# Reshaping a minibinder against a bacterial PIN domain protein

The target is a bacterial PIN domain-containing protein.

Target sequence: MFAAFLDTSVLWPSLQRDFLLSLAIEGLYRPLWSIQILAELEFHETQKLMIRGEQPAAATARARHLIDQMTTAFDDAVVENWEPYDGSFHLPDPNDEHVAAAAVVGGAGTIVTDNLRDFPAAKIPAHIKVVSPAEFAADTVSVSPDLALRAVKTMASRYTAPPLTTAELLNRLVQRYQMTEAVELIRAAI

Starting minibinder: MTLEELQAEFEKTLKEENLEEAKAKLEKIILNVRRLIYEEFKKGGGGKSPHDDIAAELGKVDQEYLSRLVKLYYKVQVRLYQVEKEIAEAAAQ

Predicted structure:
């Protein structure tokens, strides 16, 4: 089981997050993140809820519940002791340094991000692959399309208001996140 | 409270030996920083977008001030997580 460091941009879209973490629950990869990633995710989730009209205290509580669910489900995903390496990679955006630092310290084989140009290969250790969420999904699903199908079925069963079928979930992954290859692999396993 | 006052309150929490008091103060600071962020964001259009695109709403805001607020928020939240972990570890003795 290989380890992948998930940056905030990958975790912020809720359906994408649920899908990628459902694949991890089936054992297709080991997710990694830092406390800094969790703080960033909490902020963005709280802001989204407030923009949608929730009161600040309620939005904060709901965002904290998400973080608690993630840390409970993946109790060994948090990478610690990366801070001494922050700033060591000279990335185009200094605000991305913590991602590279934690990925290296955590032993990730992959960094998953929407911002590939912010992690130039010349600045990242050669053994770490930097990929988009769509490429990561395809790579991960290809390990076992049968386990990925089980992940999607289980994920769909958790949506009740409104209900979401497996077919609708797969269509949304393609439409919203361009996960065409991952979804084709899953459909072939039906 | 101003950004500078909230920064000073945060620094005081770093010296607080009572973890439950530190937690309560950090939670209060987070809510105040969040309120300042929301008030500044409202100058840019009041959050009319149904999508997760806070940047589109920033055209009329003081972006340097907003950036400083968000950075303070991250620092406070990281410390809050650390304090919560310490409380949980003390309870598991």
């Amino acid at each position: 089981m290989f380890a992948a460091f998930l940056d905030t941009s990958v975790l912020w879209p809720s359906l994408q997050r649920d899908f990628l973490l459902s694949l991890a629950i089936e054992g297709l990869y080991r997710p990694l993140w830092s406390i800094q990633i969790l703080a960033e995710l909490e902020f963005h989730e709280t802001q989204k809820l407030m923009i949608r009209g929730e009161q600040p205290a309620a939005a904060t509580a709901r965002a904290r519940h998400l973080i608690d669910q993630m840390t409970t489900a993946f109790d060994d995903a948090v990478v610690e002791n990366w801070e001494p390496y922050d700033g060591s990679f000279h990335l185009p955006d200094p605000n991305d340094e913590h991602v590279a630092a934690a990925a290296v310290v955590g032993g990730a084989g992959t960094i998953v991000t929407d911002n590939l140009r912010d992690f130039p290969a010349a600045k990242i250790p050669a053994h770490i692959k930097v990929v988009s969420p769509a490429e990561f999904a395809a790579d991960t699903v290809s390990v076992s399309p049968d386990l990925a199908l089980r992940a999607v079925k289980t994920m769909a069963s958790r949506y009740t208001a409104p209900p979401l079928t497996t077919a609708e979930l797969l269509n949304r992954l393609v439409q919203r996140y361009q996960m065409t290859e991952a979804v084709e692999l899953i459909r072939a396993a039906i | 409270m101003t950004l500078e006052e909230l920064q000073a309150e945060f620094e005081k929490t770093l010296k607080e030996e009572n973890l439950e008091e530190a937690k309560a103060k950090l939670e209060k600071i987070i809510l105040n920083v969040r309120r300042l962020i929301y008030e500044e964001f409202k100058k840019g259009g009041g959050g009319k977008s149904p999508h997760d695109d806070i940047a589109a709403e920033l055209g009329k805001v003081d972006q340097e001030y907003l950036s400083r607020l968000v950075k303070l928020y991250y620092k406070v939240q990281v410390r809050l997580y650390q304090v919560e972990k310490e409380i949980a570890e003390a309870a598991a003795q």

All structures and effects on binding here are computed, so they are plausible estimates rather than measurements.

## 1. What does changing phenylalanine 41 to tyrosine do?

The change is predicted to be beneficial, and this variant becomes the baseline. Both rings, projecting from the binder's second helix, rest against the target's Ile51. Tyrosine adds a hydroxyl capable of hydrogen bonding, but the unchanged contact does not explain the gain.

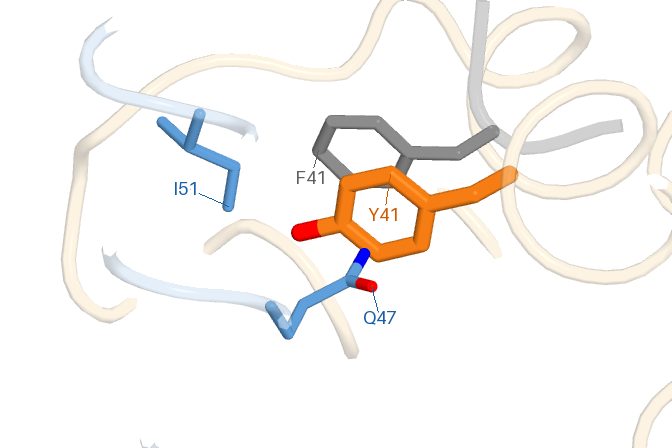
Phenylalanine 41 (gray) to tyrosine (orange), with target Gln47 and Ile51 in blue. Each close-up shows one of several predicted models, with close polar atoms joined by dashes; some don't hold up in repeat predictions, and the text doesn't count them.

## 2. What about arginine 35 to glutamate?

This variant ranks about level with the baseline, so arginine stays. Neither side chain at this second-helix position holds a lasting contact with the target, which may be why reversing the charge matters so little.

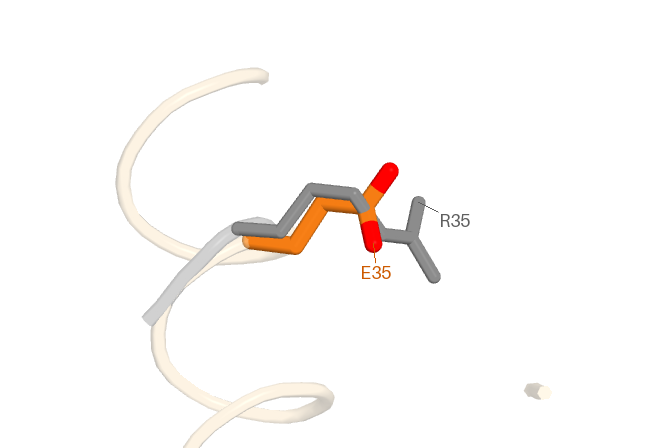
Arginine 35 to glutamate, with no target residue near enough to show.

## 3. How does lysine 85 to asparagine fare?

Computed binding goes down, and the change is dropped. Lys85, on the binder's fourth helix, forms a salt bridge with target Glu80. Shorter, uncharged asparagine presumably cannot replace that attraction, though the variant cannot be placed reliably enough to tell what it touches.

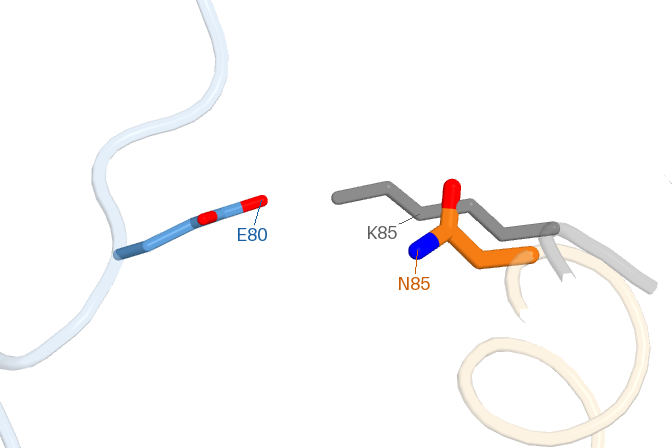
Lysine 85 to asparagine, with target Glu80.

## 4. What follows from changing tyrosine 74 to alanine?

The variant ranks far lower and is set aside. The binder's Tyr74 reaches from the fourth helix to lie against target Glu40 and Phe43. With alanine, the arrangement of the complex becomes uncertain. A lone methyl group probably leaves too little side chain to fill this part of the interface.

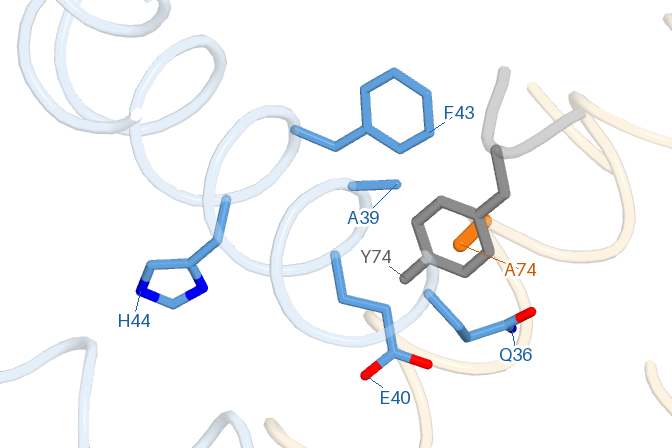
Tyrosine 74 to alanine, near target Ala39, Glu40 and Phe43.

## 5. How does arginine 34 to leucine compare?

It is expected to be a much stronger binder and becomes the baseline. Arg34, on the binder's second helix, looks well connected: it forms a salt bridge with target Glu42, hydrogen bonds to Gln47 and the Phe43 backbone, and touches Phe43, Thr46 and Met50. Leucine gives up the polar bonds, keeps the packing and adds target Thr60.

The neighbors adjust too. Binder Leu31 now meets target Ala57, and binder Arg35 and Tyr38 reach target Pro56, while binder Tyr73 loses its hydrogen bond to target Glu42. A likely reading is that this largely nonpolar patch prefers a compact hydrocarbon. Pulling a charged group out of water can cost more than its bonds repay.

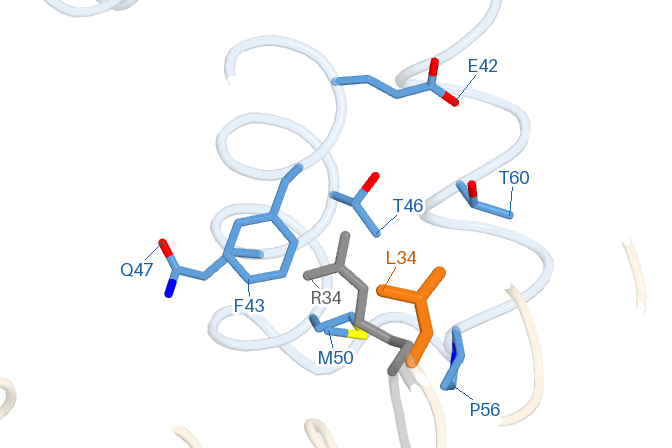
Arginine 34 to leucine, among target Glu42, Phe43, Thr46, Met50 and Thr60.

## 6. With binder Leu34 in place, what does arginine 35 to glutamate do?

The change is predicted to be neutral and is not kept. Position 35 now touches target Pro56, and does so with either residue. Proline has no charge, so it plausibly has little preference between them.

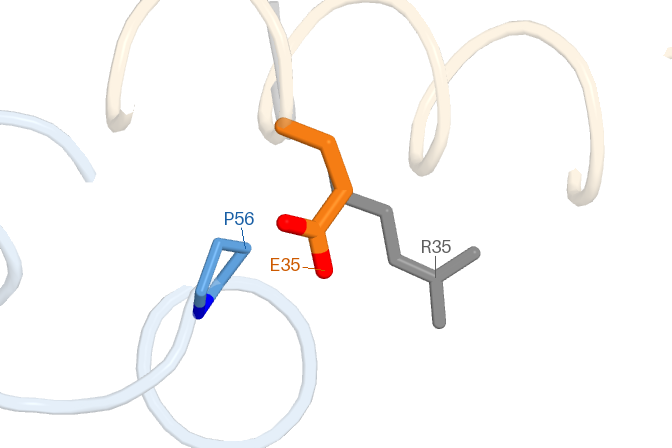
Arginine 35 to glutamate, beside target Pro56.

## 7. What comes of combining tyrosine 38 to phenylalanine, tyrosine 81 to phenylalanine, glutamine 82 to glycine and lysine 85 to isoleucine?

The calculation strongly disfavors the set, and the baseline stands. On the binder's second helix, Tyr38 touches target Met50 and Pro56 and hydrogen bonds to Gln55. On the fourth, Tyr81 nestles among target Ile35, Leu38, Ala39, Arg64 and Ile67, hydrogen bonding to Glu42 and the Leu38 backbone. Binder Gln82 leans on target Ile35, and binder Lys85 pairs with target Glu80.

The variant docks differently. Its Phe38 lands on target Ala39, Glu40 and Phe43, its Phe81 moves to target Ile51 and Arg52, and its Gly82 and Ile85 find no stable partner. The lost hydroxyls and charge may help set the binder's orientation, and glycine tends to loosen helices, but no single change can be blamed.

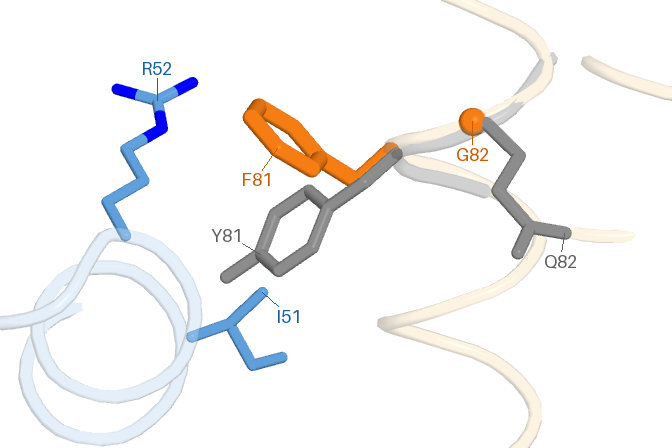
Tyrosine 81 to phenylalanine and glutamine 82 to glycine, with the old binder overlaid on the new pose near target Ile51 and Arg52.

## 8. Does glutamate 57 to valine alter the ranking?

Computed binding holds about steady, so the baseline keeps glutamate. Glu57, on the binder's third helix, has no persistent target contact, whereas valine reaches target Ile51. Binder Leu58 also meets that isoleucine, binder Gly47 forms a backbone-to-backbone hydrogen bond with it, and binder Tyr41 touches target Met50. The added contacts look suitable, yet bring no clear predicted gain.

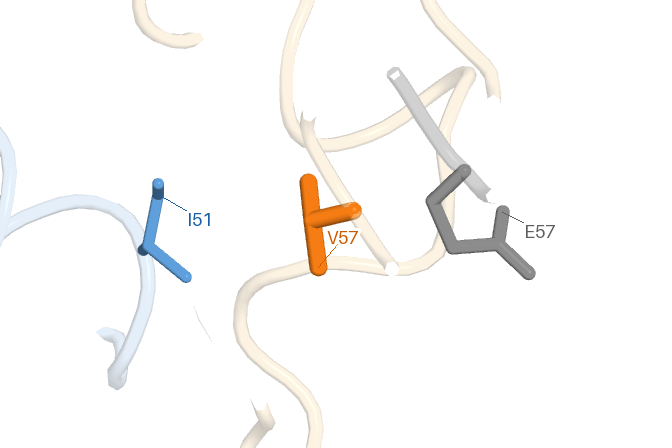
Glutamate 57 to valine, with target Ile51.

## 9. What is the effect of leucine 66 to tyrosine?

The calculation has no clear preference, and leucine remains. From the binder's fourth helix, tyrosine hydrogen bonds to target Gln47, where leucine has no regular partner. Binder Tyr38 gains target Ile51, but the second helix loses its contacts with target Pro56 and Thr60. The gains and losses may cancel.

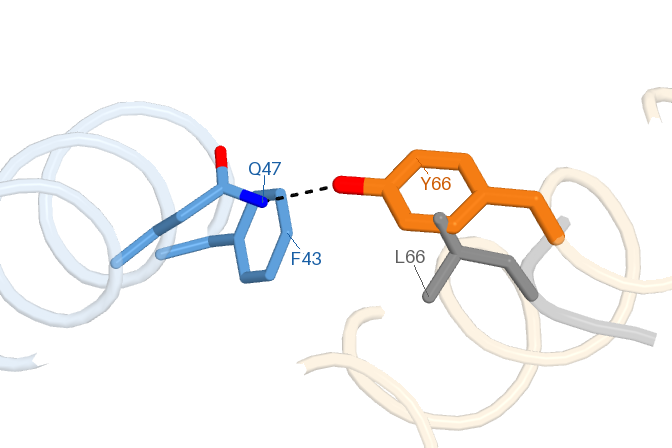
Leucine 66 to tyrosine, near target Phe43 and Gln47.

## 10. How do arginine 35 to glutamate, tyrosine 73 to phenylalanine, tyrosine 74 to valine and glutamine 77 to methionine fare together?

The variant ranks lower, and none of its changes is kept. Binder Glu35 only grazes target Pro56, while binder Phe73 still meets target Phe43. Binder Val74 retains target Glu40 but loses Ala39 and Phe43, and binder Leu34 trades target Phe43 for Pro56.

On the fourth helix, binder Met77 lies against target Ala39 and Glu42 without glutamine's hydrogen bonds to Glu42 and Arg64. Depriving those charged groups of a partner could be costly, though this variant does not isolate the cause.

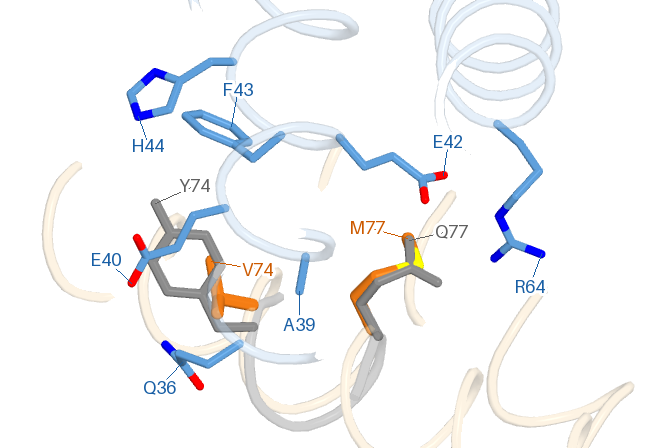
Tyrosine 74 to valine and glutamine 77 to methionine, with target Ala39, Glu40, Glu42, Phe43 and Arg64.

## 11. What happens with arginine 35 to phenylalanine?

The predicted effect is neutral, leaving the baseline as it is. Arginine rests on target Pro56, while the ring merely brushes it. Aromatic rings can stack well on proline, but this one seems poorly placed to do so.

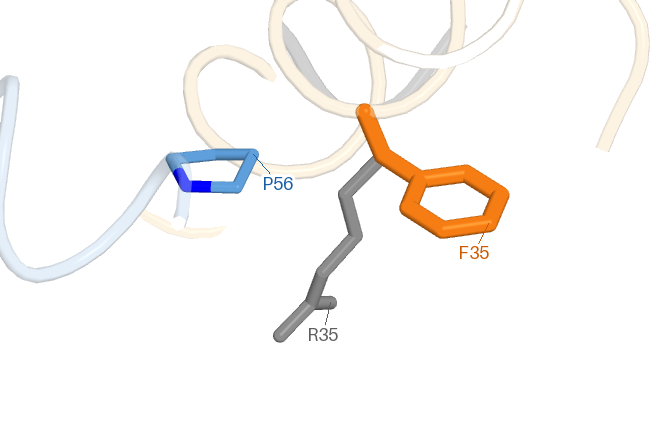
Arginine 35 to phenylalanine, next to target Pro56.

## 12. What does tyrosine 74 to valine do alone?

It ranks about the same as the baseline, which retains tyrosine. Valine keeps contact with target Glu40 and gives up Ala39 and Phe43. Given alanine's large drop on an earlier baseline, the position seems to need some bulk but not necessarily a ring. The decline in variant 10 therefore probably involves its other changes, alone or in combination.

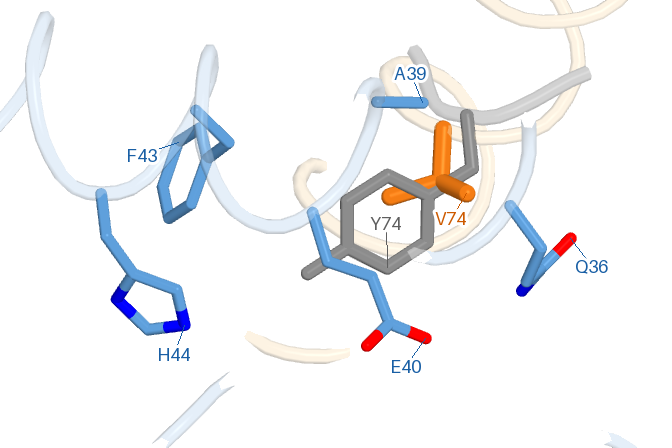
Tyrosine 74 to valine, near target Ala39, Glu40 and Phe43.

## 13. Where does glutamine 82 to tryptophan rank?

It ranks lower and is discarded. Binder Gln82 sits against target Ile35, a contact that tryptophan fails to maintain. Although a hydrophobic ring might seem a good match for isoleucine, this one may be too large and rigid to settle there.

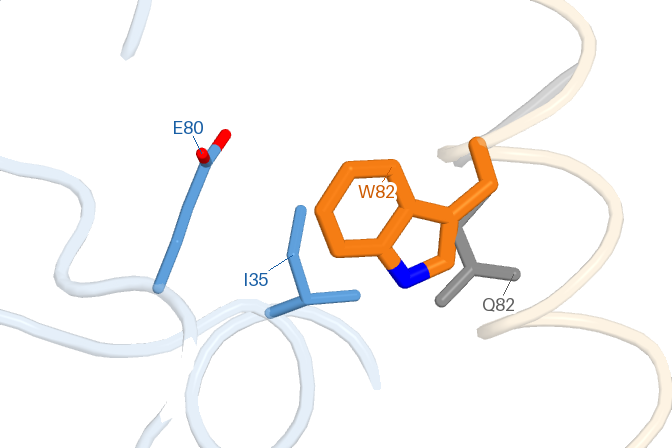
Glutamine 82 to tryptophan, with target Ile35 and Glu80.

## 14. And arginine 35 to lysine?

Predicted binding is essentially unchanged, so arginine stays. Lysine preserves both the positive charge and the contact with target Pro56. With acidic, basic and aromatic residues ranking alike, binder position 35 appears to be a tolerant edge of the interface.

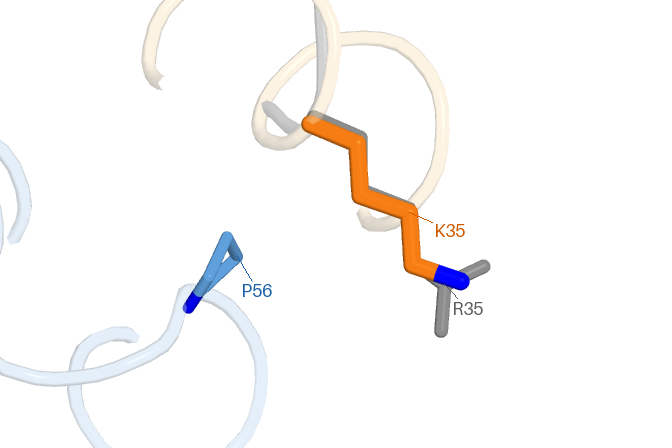
Arginine 35 to lysine, beside target Pro56.

## 15. How does the design respond to glutamate 84 to tyrosine?

The change is predicted to be deleterious and is left behind. Glu84, on the binder's fourth helix, forms a salt bridge with target Arg64. Tyrosine still touches that arginine, but a neutral ring is apparently a poor substitute for an opposite charge.

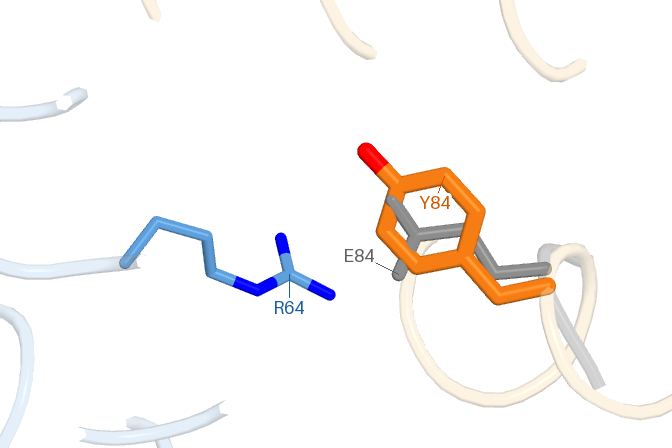
Glutamate 84 to tyrosine, with target Arg64.

## 16. What does valine 78 to tyrosine bring?

This variant is expected to be a weaker binder, so valine remains. Both residues reach from the fourth helix to target Ile35, and tyrosine adds a hydrogen bond to target Glu83. However, binder Gln82 loses its own contact with that isoleucine. The larger ring may disturb the local fit more than the new bond helps.

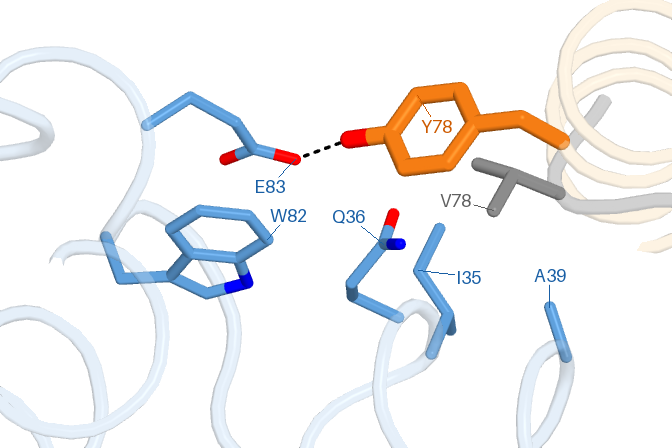
Valine 78 to tyrosine, near target Ile35, Trp82 and Glu83.

## 17. What results from leucine 31 to lysine, tyrosine 74 to leucine, tyrosine 81 to glutamate and glutamate 84 to aspartate?

Computed binding falls sharply, and the set is rejected. In the baseline, second-helix Leu31 covers target Pro56 and Ala57, the binder's Tyr74 and Tyr81 lie along the target helix bearing Ala39, and its Glu84 pairs with target Arg64.

The variant has no trustworthy placement, so its contacts are unknown. New charges facing nonpolar surfaces and a shorter reach for the salt bridge could all contribute, but their effects cannot be separated.

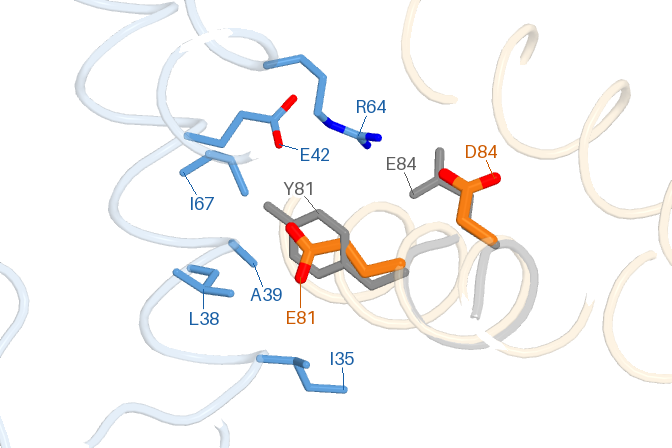
Tyrosine 81 to glutamate and glutamate 84 to aspartate, overlaid on the baseline's pose near target Ile35, Leu38, Glu42 and Arg64.

## 18. What results from isoleucine 37 to valine, aspartate 52 to valine, glutamate 57 to valine and leucine 66 to tyrosine?

The calculation favors the set, and all four changes are kept. On the binder's second helix, Val37 preserves isoleucine's contact with target Phe43 and adds Met50. The other three positions previously had no consistent partner. Now binder Val52, in a loop, and Val57 both meet target Ile51, while binder Tyr66 hydrogen bonds to target Gln47.

As in variant 8, binder Leu58 and the Gly47 backbone engage target Ile51, and binder Tyr41 reaches target Met50. A fuller nonpolar enclosure of these target residues may explain the gain. The changes at 57 and 66 are each predicted to be neutral alone, so the benefit presumably involves the other two or the combination.

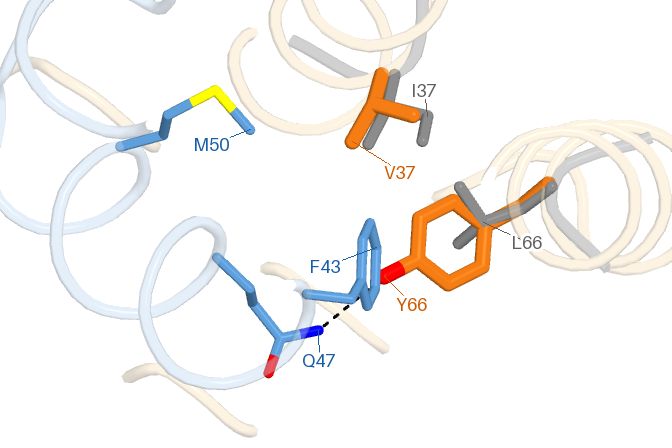
Isoleucine 37 to valine and leucine 66 to tyrosine, with target Phe43, Gln47 and Met50.

## The resulting design

Variant 18 is the best overall and ranks far higher than the start. It carries Leu34, Val37, Tyr41, Val52, Val57 and Tyr66.

Final sequence: MTLEELQAEFEKTLKEENLEEAKAKLEKIILNVLRLVYEEYKKGGGGKSPHVDIAAVLGKVDQEYYSRLVKLYYKVQVRLYQVEKEIAEAAAQ

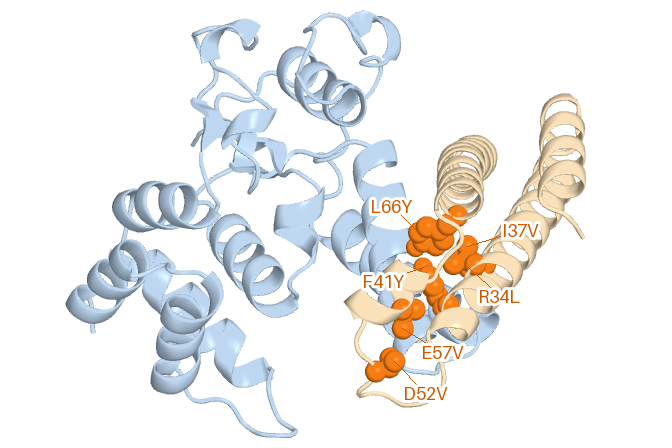
The whole final complex, with the target pale blue, the binder pale orange and side chains that differ from the start as orange spheres.

## What this target wants from a binder

The predictions favor nonpolar cover over the target's Phe43, Met50 and Ile51. On the binder, the clearest preference is for leucine over arginine at 34. Tyrosine is favored at 41, where it hydrogen bonds to target Gln47 in the final complex. Valines at 37, 52 and 57 with tyrosine at 66 are favored as a group, while position 35 accepts varied chemistry.

Along the binder's fourth helix, the calculation prefers matched charges, with Glu84 facing target Arg64 and Lys85 facing target Glu80. Binder position 74 appears to need more bulk than alanine, and valine suffices. The binder's hydrogen-bonding Gln77 and Tyr81 look worth preserving, although they are only ever changed alongside other residues.

The predictions argue against removing those salt bridges or placing large aromatics at binder positions 78 and 82, where valine and glutamine already fit against target Ile35.